The target is a GreA/GreB family transcription elongation factor from Rhodococcus. The site is a patch of strands and a short helical stretch, bordered by a serine-rich loop and a second loop carrying a proline.

Target sequence: MAESDASKTNDRDIAGPGSAVTVMFDGDEKDVDTFVLVEHAMESSGRTCSTASPLGAALDGSRVRDVRTYSLPSGAESTVTILGITWP

Starting design, a 70-residue minibinder: NKKKEEKKLIKNAVKKAKKIIKKYFKYGIPPIKEKKIEKEIFQLFKFTGLPYRDIRRIISELFEEIKKQQ

Co-folded model of the target and the binder:
């Protein structure tokens, strides 16, 4: 099997910094939101999520239909289902 | 490394938040109280890159955790 240069992470099907990721929290179809992943935190917001944060780390490298779990520093756990990934 | 620094910011914000919350339960807070305290604590997370939903959840859970300890 021939190996290709496509091993790089520029695939638009994979979430990464600059992508907008739509997720469903904890299997709750009413708890859906969209975050733009950012590599460096500038300021916390309702729209962006740093890849260093628990949520951002869970989204980084994900694909649609992935189910990822992350923990907050408080000890709480949340599960996200990736519903969509959009690159500009 | 940027991710390491940002994780450190989150840990530091949690540590500072716990100190403020513990003071609240130990000594009481002057009459300009709940809303101002929540706003002060929220500001500790301003540059952590956390989404607002996670900041609010962290704060709420820290309050509950420390409330149980009295």
């Amino acid at each position: 099997m021939a190996e290709s240069d496509a091993s790089k992470t520029n695939d638009r099907d994979i979430a990464g910094p600059g992508s907008a990721v739509t997720v469903m929290f904890d299997g709750d179809e009413k708890d859906v939101d969209t975050f733009v992943l950012v590599e460096h935190a500038m300021e916390s917001s309702g729209r962006t999520c740093s890849t260093a944060s628990p949520l951002g780390a869970a989204l980084d490298g994900s694909r649609v239909r992935d189910v990822r779990t992350y923990s907050l520093p408080s000890g709480a756990e949340s599960t996200v289902t990736i519903l969509g990934i959009t690159w500009p | 490394n940027k991710k390491k620094e940002e994780k450190k910011l989150i840990k530091n914000a949690v540590k500072k938040a716990k100190k403020i919350i513990k003071k609240y339960f130990k000594y009481g807070i002057p009459p300009i109280k709940e809303k101002k305290i929540e706003k002060e604590i929220f500001q500790l997370f301003k540059f952590t890159g956390l989404p607002y939903r996670d900041i609010r959840r962290i704060i709420s859970e820290l309050f509950e955790e420390i409330k149980k300890q009295q």

All structures and binding outcomes here are computational predictions, and none has been measured.

The binder's loop between helices 2 and 3 lies at the centre of the site. In and around it, the backbones of Lys46, Gly49 and Tyr52 pair with those of target Ser44, Ser50 and Ser45. Binder helix 1 rests against target His40 and Ala52, while helix 3 runs from target Phe25 and Asp31 to Leu72, Pro73 and Ser74. Each variant mutates the working design, the best binder so far, and is compared with it.

## Variant 1

Glu6→Val with Thr48→Pro is predicted to impair binding severely. Beforehand, Glu6 hydrogen-bonds to target Ser50 and the Ala41 backbone, and Thr48 to target Ser44. Neither new side chain can make such bonds, and proline may distort the loop, but the variant cannot be placed reliably and the cause stays open.

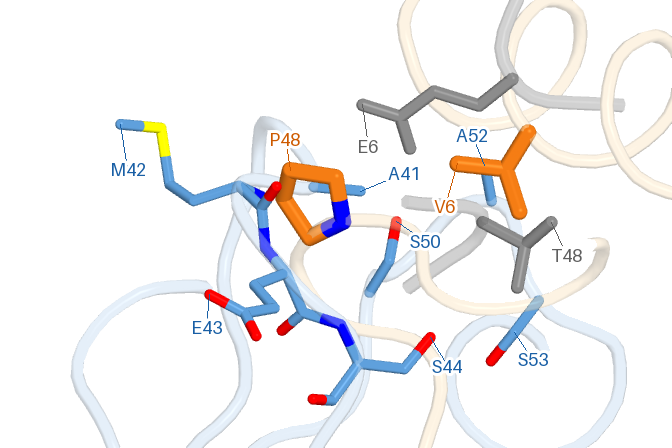
Glu6→Val and Thr48→Pro overlaid on the earlier pose near target Ala41, Ser44 and Ser50, with old side chains gray, new ones orange and target residues blue. These views use one predicted model apiece and draw its polar contacts as dashes; the text goes by what most predictions agree on, which may be fewer bonds.

## Variant 2

For Tyr52→His, the predicted effect is strongly negative. The tyrosine lies along target Ser44, Ser45 and Gly46. Histidine is smaller and more polar, but with no dependable model of the new complex, the contacts cannot explain the loss.

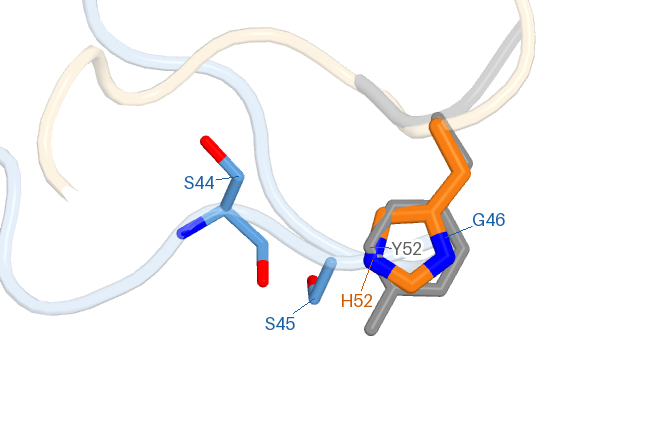
Tyr52→His overlaid on the earlier pose beside target Ser44, Ser45 and Gly46.

## Variant 3

Together, Lys2→Glu, Lys46→His and Thr48→Ile greatly impair predicted binding. The original residues meet target His40, Glu43 and Ser44, respectively, and the variant finds no clear binding mode. Losing positive charge near an acidic target, or losing the threonine hydroxyl, could contribute.

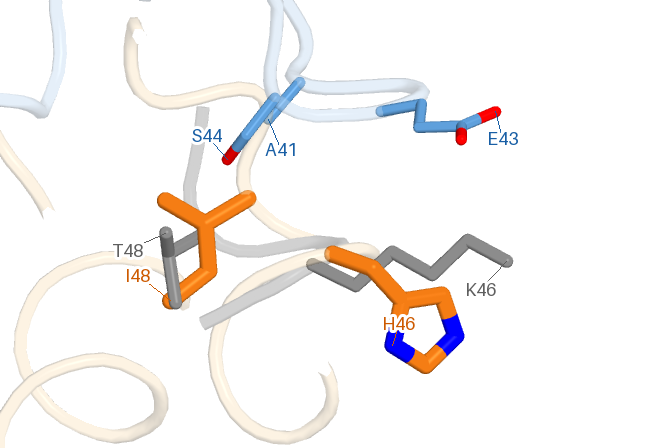
Lys46→His and Thr48→Ile superimposed on the earlier pose near target Ala41, Glu43 and Ser44.

## Variant 4

Ile58→Thr is predicted to improve binding greatly and enters the working design. Isoleucine sits against target Leu72 and Pro73, whereas threonine meets Pro73 and Ser74. Binder Ile10 and Leu50 now also reach target Pro73, and binder Arg57 gains a salt bridge to target Asp26, although binder Glu61 loses its hydrogen bond to target Ser74. The smaller side chain probably lets the binder settle more closely around this loop.

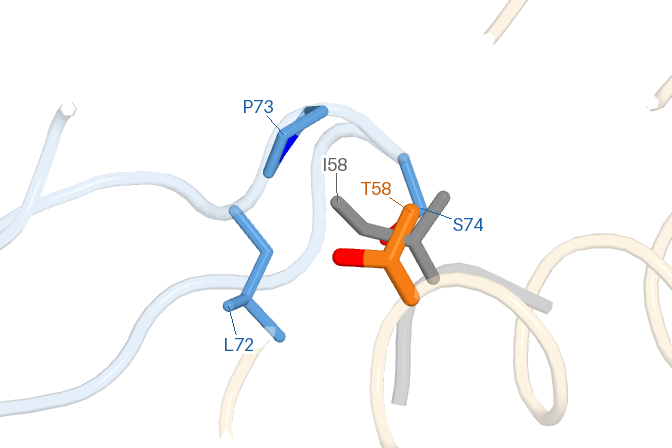
Ile58→Thr beside target Leu72, Pro73 and Ser74.

## Variant 5

Glu6→Phe, Tyr52→Leu and Arg53→Phe have a large negative predicted effect. Phe6 touches only target Ala52, and Leu52 keeps the backbone bond to target Ser45 but leaves Ser44. Phe53 still meets target Phe25 but cannot form arginine's salt bridge to target Asp31. That lost charge pair is a plausible cause, though it is not isolated.

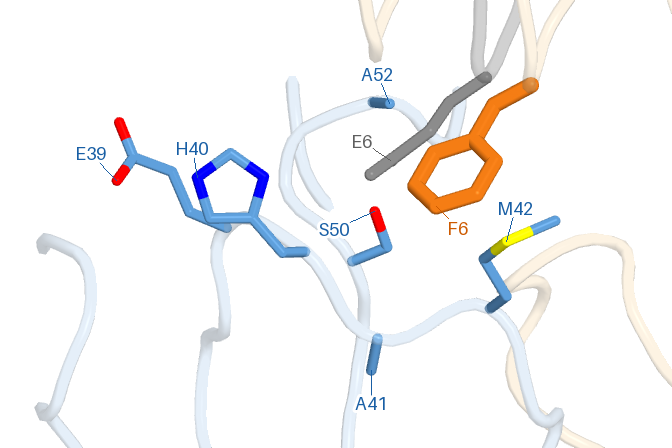
Glu6→Phe near target His40, Ala41, Ser50 and Ala52.

## Variant 6

With Pro51→Asn and Leu62→Lys, predicted binding is badly impaired. Proline rests on target Phe35 and Cys49; asparagine keeps the former and hydrogen-bonds to the backbone of target Ser45 and Thr48. Binder position 62 touches target Ser74 either way. The new bonds may be poor compensation for a rigid, nonpolar ring on a hydrophobic patch, although the lysine could also contribute.

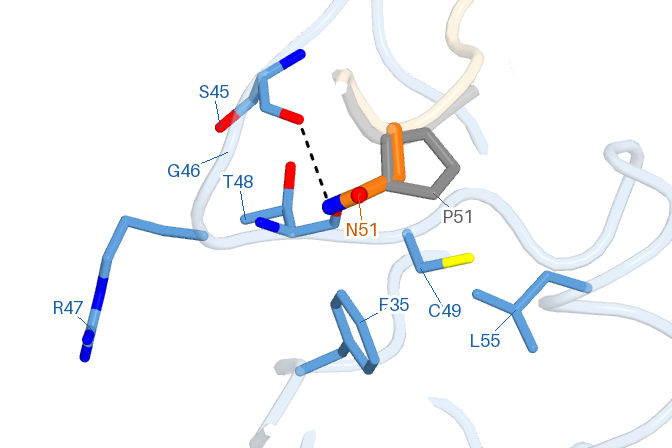
Pro51→Asn among target Phe35, Ser45, Thr48 and Cys49.

## Variant 7

Combining Arg53→Leu, Asp54→Glu and Arg57→Met is predicted to impair binding sharply. In the working design, the two arginines pair with target Asp31 and Asp26, and Asp54 hydrogen-bonds to target Tyr70. The variant has no trustworthy placement. Removing both positive charges while lengthening the acid probably spoils the match to this acidic surface.

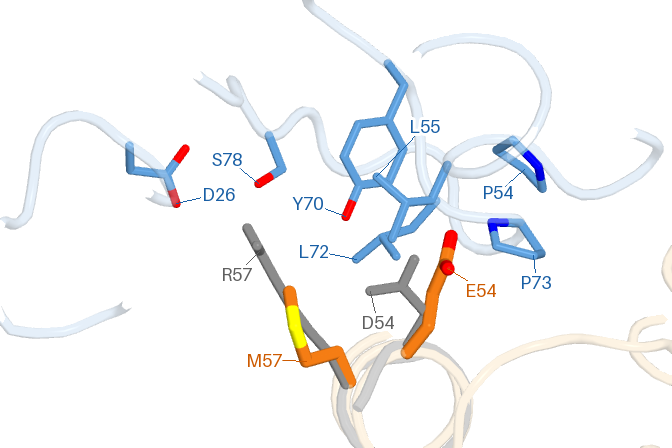
Arg57→Met and Asp54→Glu overlaid on the earlier pose near target Asp26, Tyr70, Leu72 and Ser78.

## Variant 8

For Lys46→Phe, Leu50→Phe and Glu65→Thr, the predicted effect is strongly negative. Both phenylalanines keep their backbone bonds to target Ser44, and Phe50 adds contact with target Pro54, while Thr65 gives up a marginal one with target Ser74. Elsewhere, binder Arg57 loses its salt bridge and binder Thr58 leaves target Ser74, suggesting that the added bulk shifts helix 3.

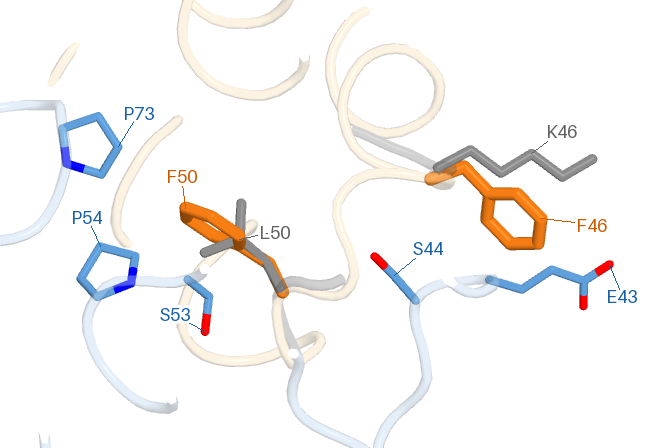
Leu50→Phe and Lys46→Phe near target Glu43, Ser44, Pro54 and Pro73.

## Variant 9

Tyr52→Arg with Glu61→Asp is predicted to improve binding, and both are carried forward. Arginine only grazes target Ser44 to Gly46, where tyrosine lay closely. The shorter Asp61 trades contact with target Ala76 for packing and a hydrogen bond at target Ser74. The gain may come from that bond, from added positive charge facing an acidic target, or from both.

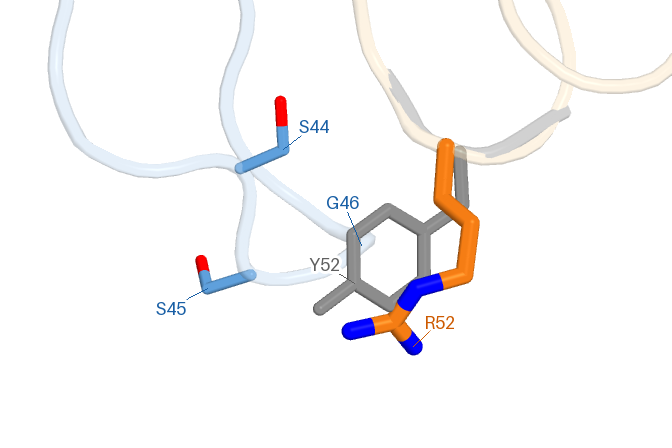
Tyr52→Arg alongside target Ser44, Ser45 and Gly46.

## Variant 10

Thr48→Ile alone has a large negative predicted effect. Threonine here only brushes target Ala41, and isoleucine only brushes target Ser53. However, binder Glu6 loses its hydrogen bonds, while binder Ile10 and Phe45 gain contacts with target Pro54 and Pro73. Threonine may therefore matter through the loop's shape and the seating of the whole binder.

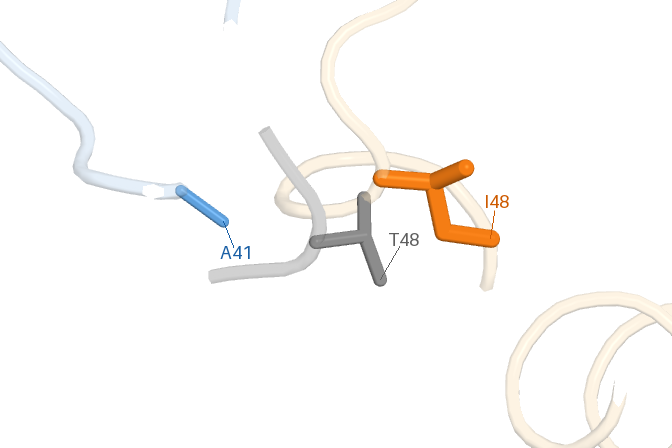
Thr48→Ile near target Ala41.

## Variant 11

Glu6→Val alone leaves predicted binding about the same and is not retained. Valine keeps contact with target Ala52 but loses target His40 and the hydrogen bonds to Ala41 and Ser50. Those bonds appear dispensable, perhaps because water competes for them. This points toward Thr48→Pro as the problem in variant 1, although the background differs.

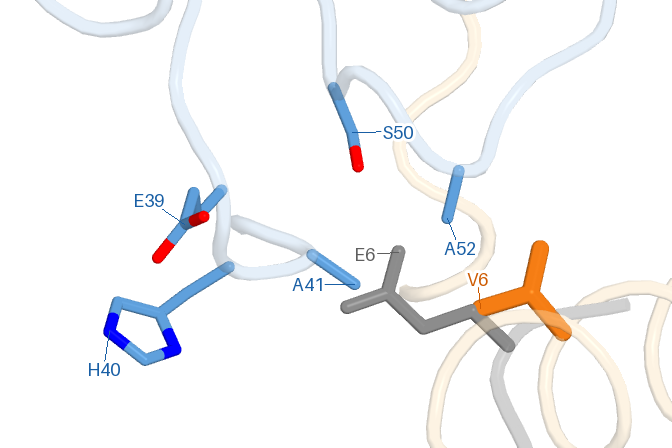
Glu6→Val beside target His40, Ala41, Ser50 and Ala52.

## Variant 12

Lys7→Ala with Leu50→Met is predicted to be roughly neutral, so the working design stands. Lys7 scarcely reaches target Ala52, and alanine makes no lasting contact. Met50 stays on target Pro73 but lacks leucine's contact with target Ser53 and its backbone bond to Ser44. Another flexible, nonpolar chain seems an adequate substitute.

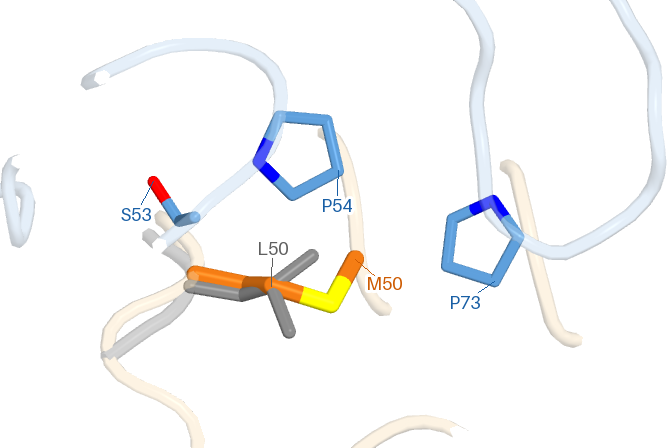
Leu50→Met near target Ser53, Pro54 and Pro73.

## Variant 13

Lys22→Arg, Leu50→Met and Arg52→Asn make little difference to predicted binding, and none is kept. Binder position 22 stays off the interface, Met50 again meets target Pro73, and Asn52 just skims target Gly46. Extensive side-chain packing from binder position 52 thus seems unnecessary in this background.

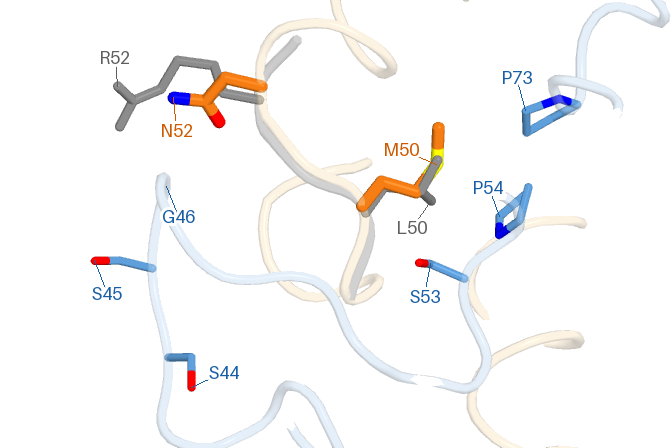
Leu50→Met and Arg52→Asn with target Ser44, Gly46, Ser53 and Pro73.

## Variant 14

Lys2→Phe, Glu6→Asp and Arg53→Glu are predicted to impair binding severely, and no credible complex emerges. In the working design, Lys2 hardly meets target His40, Glu6 makes apparently dispensable bonds, and Arg53 lies on target Phe25 and Phe35 while pairing with Asp31. Repulsion between the new glutamate and that aspartate is a likely cause, though the other mutations cannot be excluded.

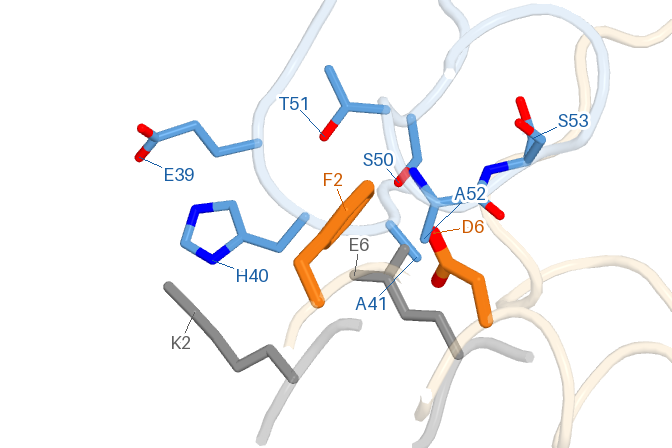
Glu6→Asp and Lys2→Phe superimposed on the earlier pose near target Glu39, His40, Ser50 and Ala52.

## Variant 15

With Glu5→Arg and Leu50→Met, predicted binding is essentially unchanged, and neither is adopted. Binder position 5 has no persistent target contact before or after. Met50 leaves target Ser53 but preserves the contact with target Pro73 and the backbone bond to Ser44, consistent with a conservative exchange.

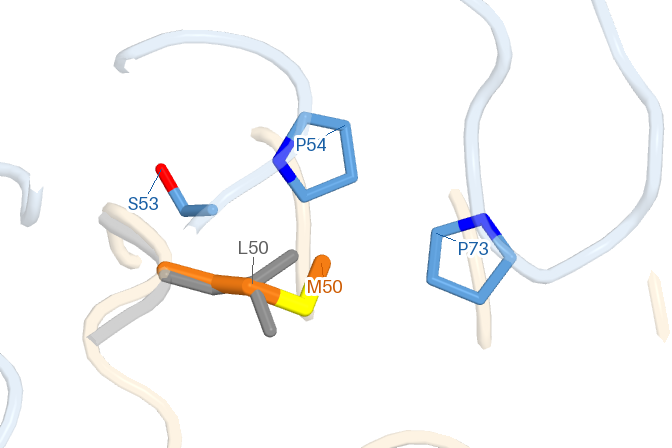
Leu50→Met beside target Ser53, Pro54 and Pro73.

## Variant 16

For Lys2→Asn, Glu6→Val and Leu50→Met, the predicted effect is positive, and all three join the working design. Asn2 replaces a glancing contact at target His40 with a hydrogen bond to the target Glu39 backbone. Val6 rests on target Ala52, and Met50 on target Pro73. Binder Ile10 also reaches target Pro54, and binder Arg52 gains a backbone bond to target Ser45. Since the valine and methionine appear in neutral variants, asparagine may supply the gain, but the three could act jointly.

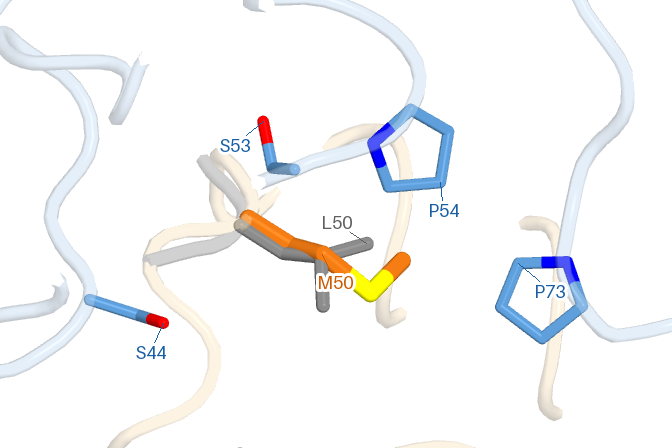
Leu50→Met among target Ser44, Ser53, Pro54 and Pro73.

## The final design

Variant 16 is the best overall and is predicted to bind far better than the starting design. It carries Lys2→Asn, Glu6→Val, Leu50→Met, Tyr52→Arg, Ile58→Thr and Glu61→Asp.

Final sequence: NNKKEVKKLIKNAVKKAKKIIKKYFKYGIPPIKEKKIEKEIFQLFKFTGMPRRDIRRTISDLFEEIKKQQ

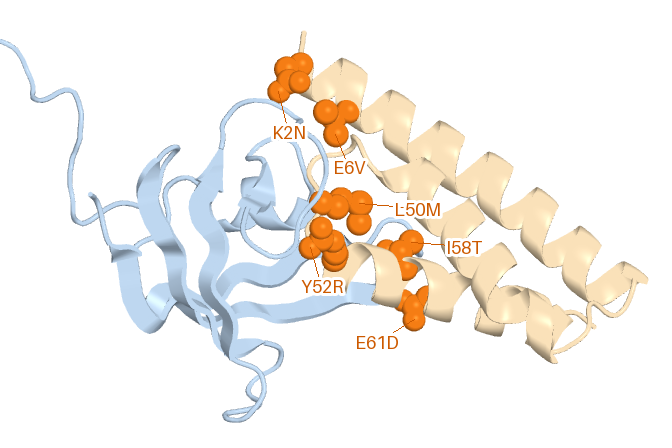
The final complex, with the target pale blue, the binder pale orange and side chains that differ from the start as orange spheres.

## What the target favors

The predictions favor a binder whose backbone at positions 46 to 52 hydrogen-bonds to target Ser44, Ser45 and Ser50, with binder Thr48 retained and binder Pro51 on target Phe35, Cys49 and Leu55. Along helix 3, they favor Arg53 spanning target Phe25 and Asp31, Asp54 bonding to target Tyr70, and Arg57 against target Leu72, though support for these three and for the proline comes only from combined mutations.

Around target Pro73 and Ser74, short polar side chains fit well: binder Thr58 gives the only isolated gain, and binder Asp61 offers a hydrogen bond. Nonpolar binder residues at positions 10, 14 and 50 cover the target proline, with leucine or methionine serving at 50. Binder position 6 accepts glutamate or valine, position 52 accepts arginine or asparagine, and asparagine may help at position 2.

The clearest binder changes to avoid are isoleucine at 48 and histidine at 52. Combined mutations also argue against proline at 48, replacing Pro51, aromatic residues at 46 and 50, and removing or reversing the positive charges that face the target's aspartates.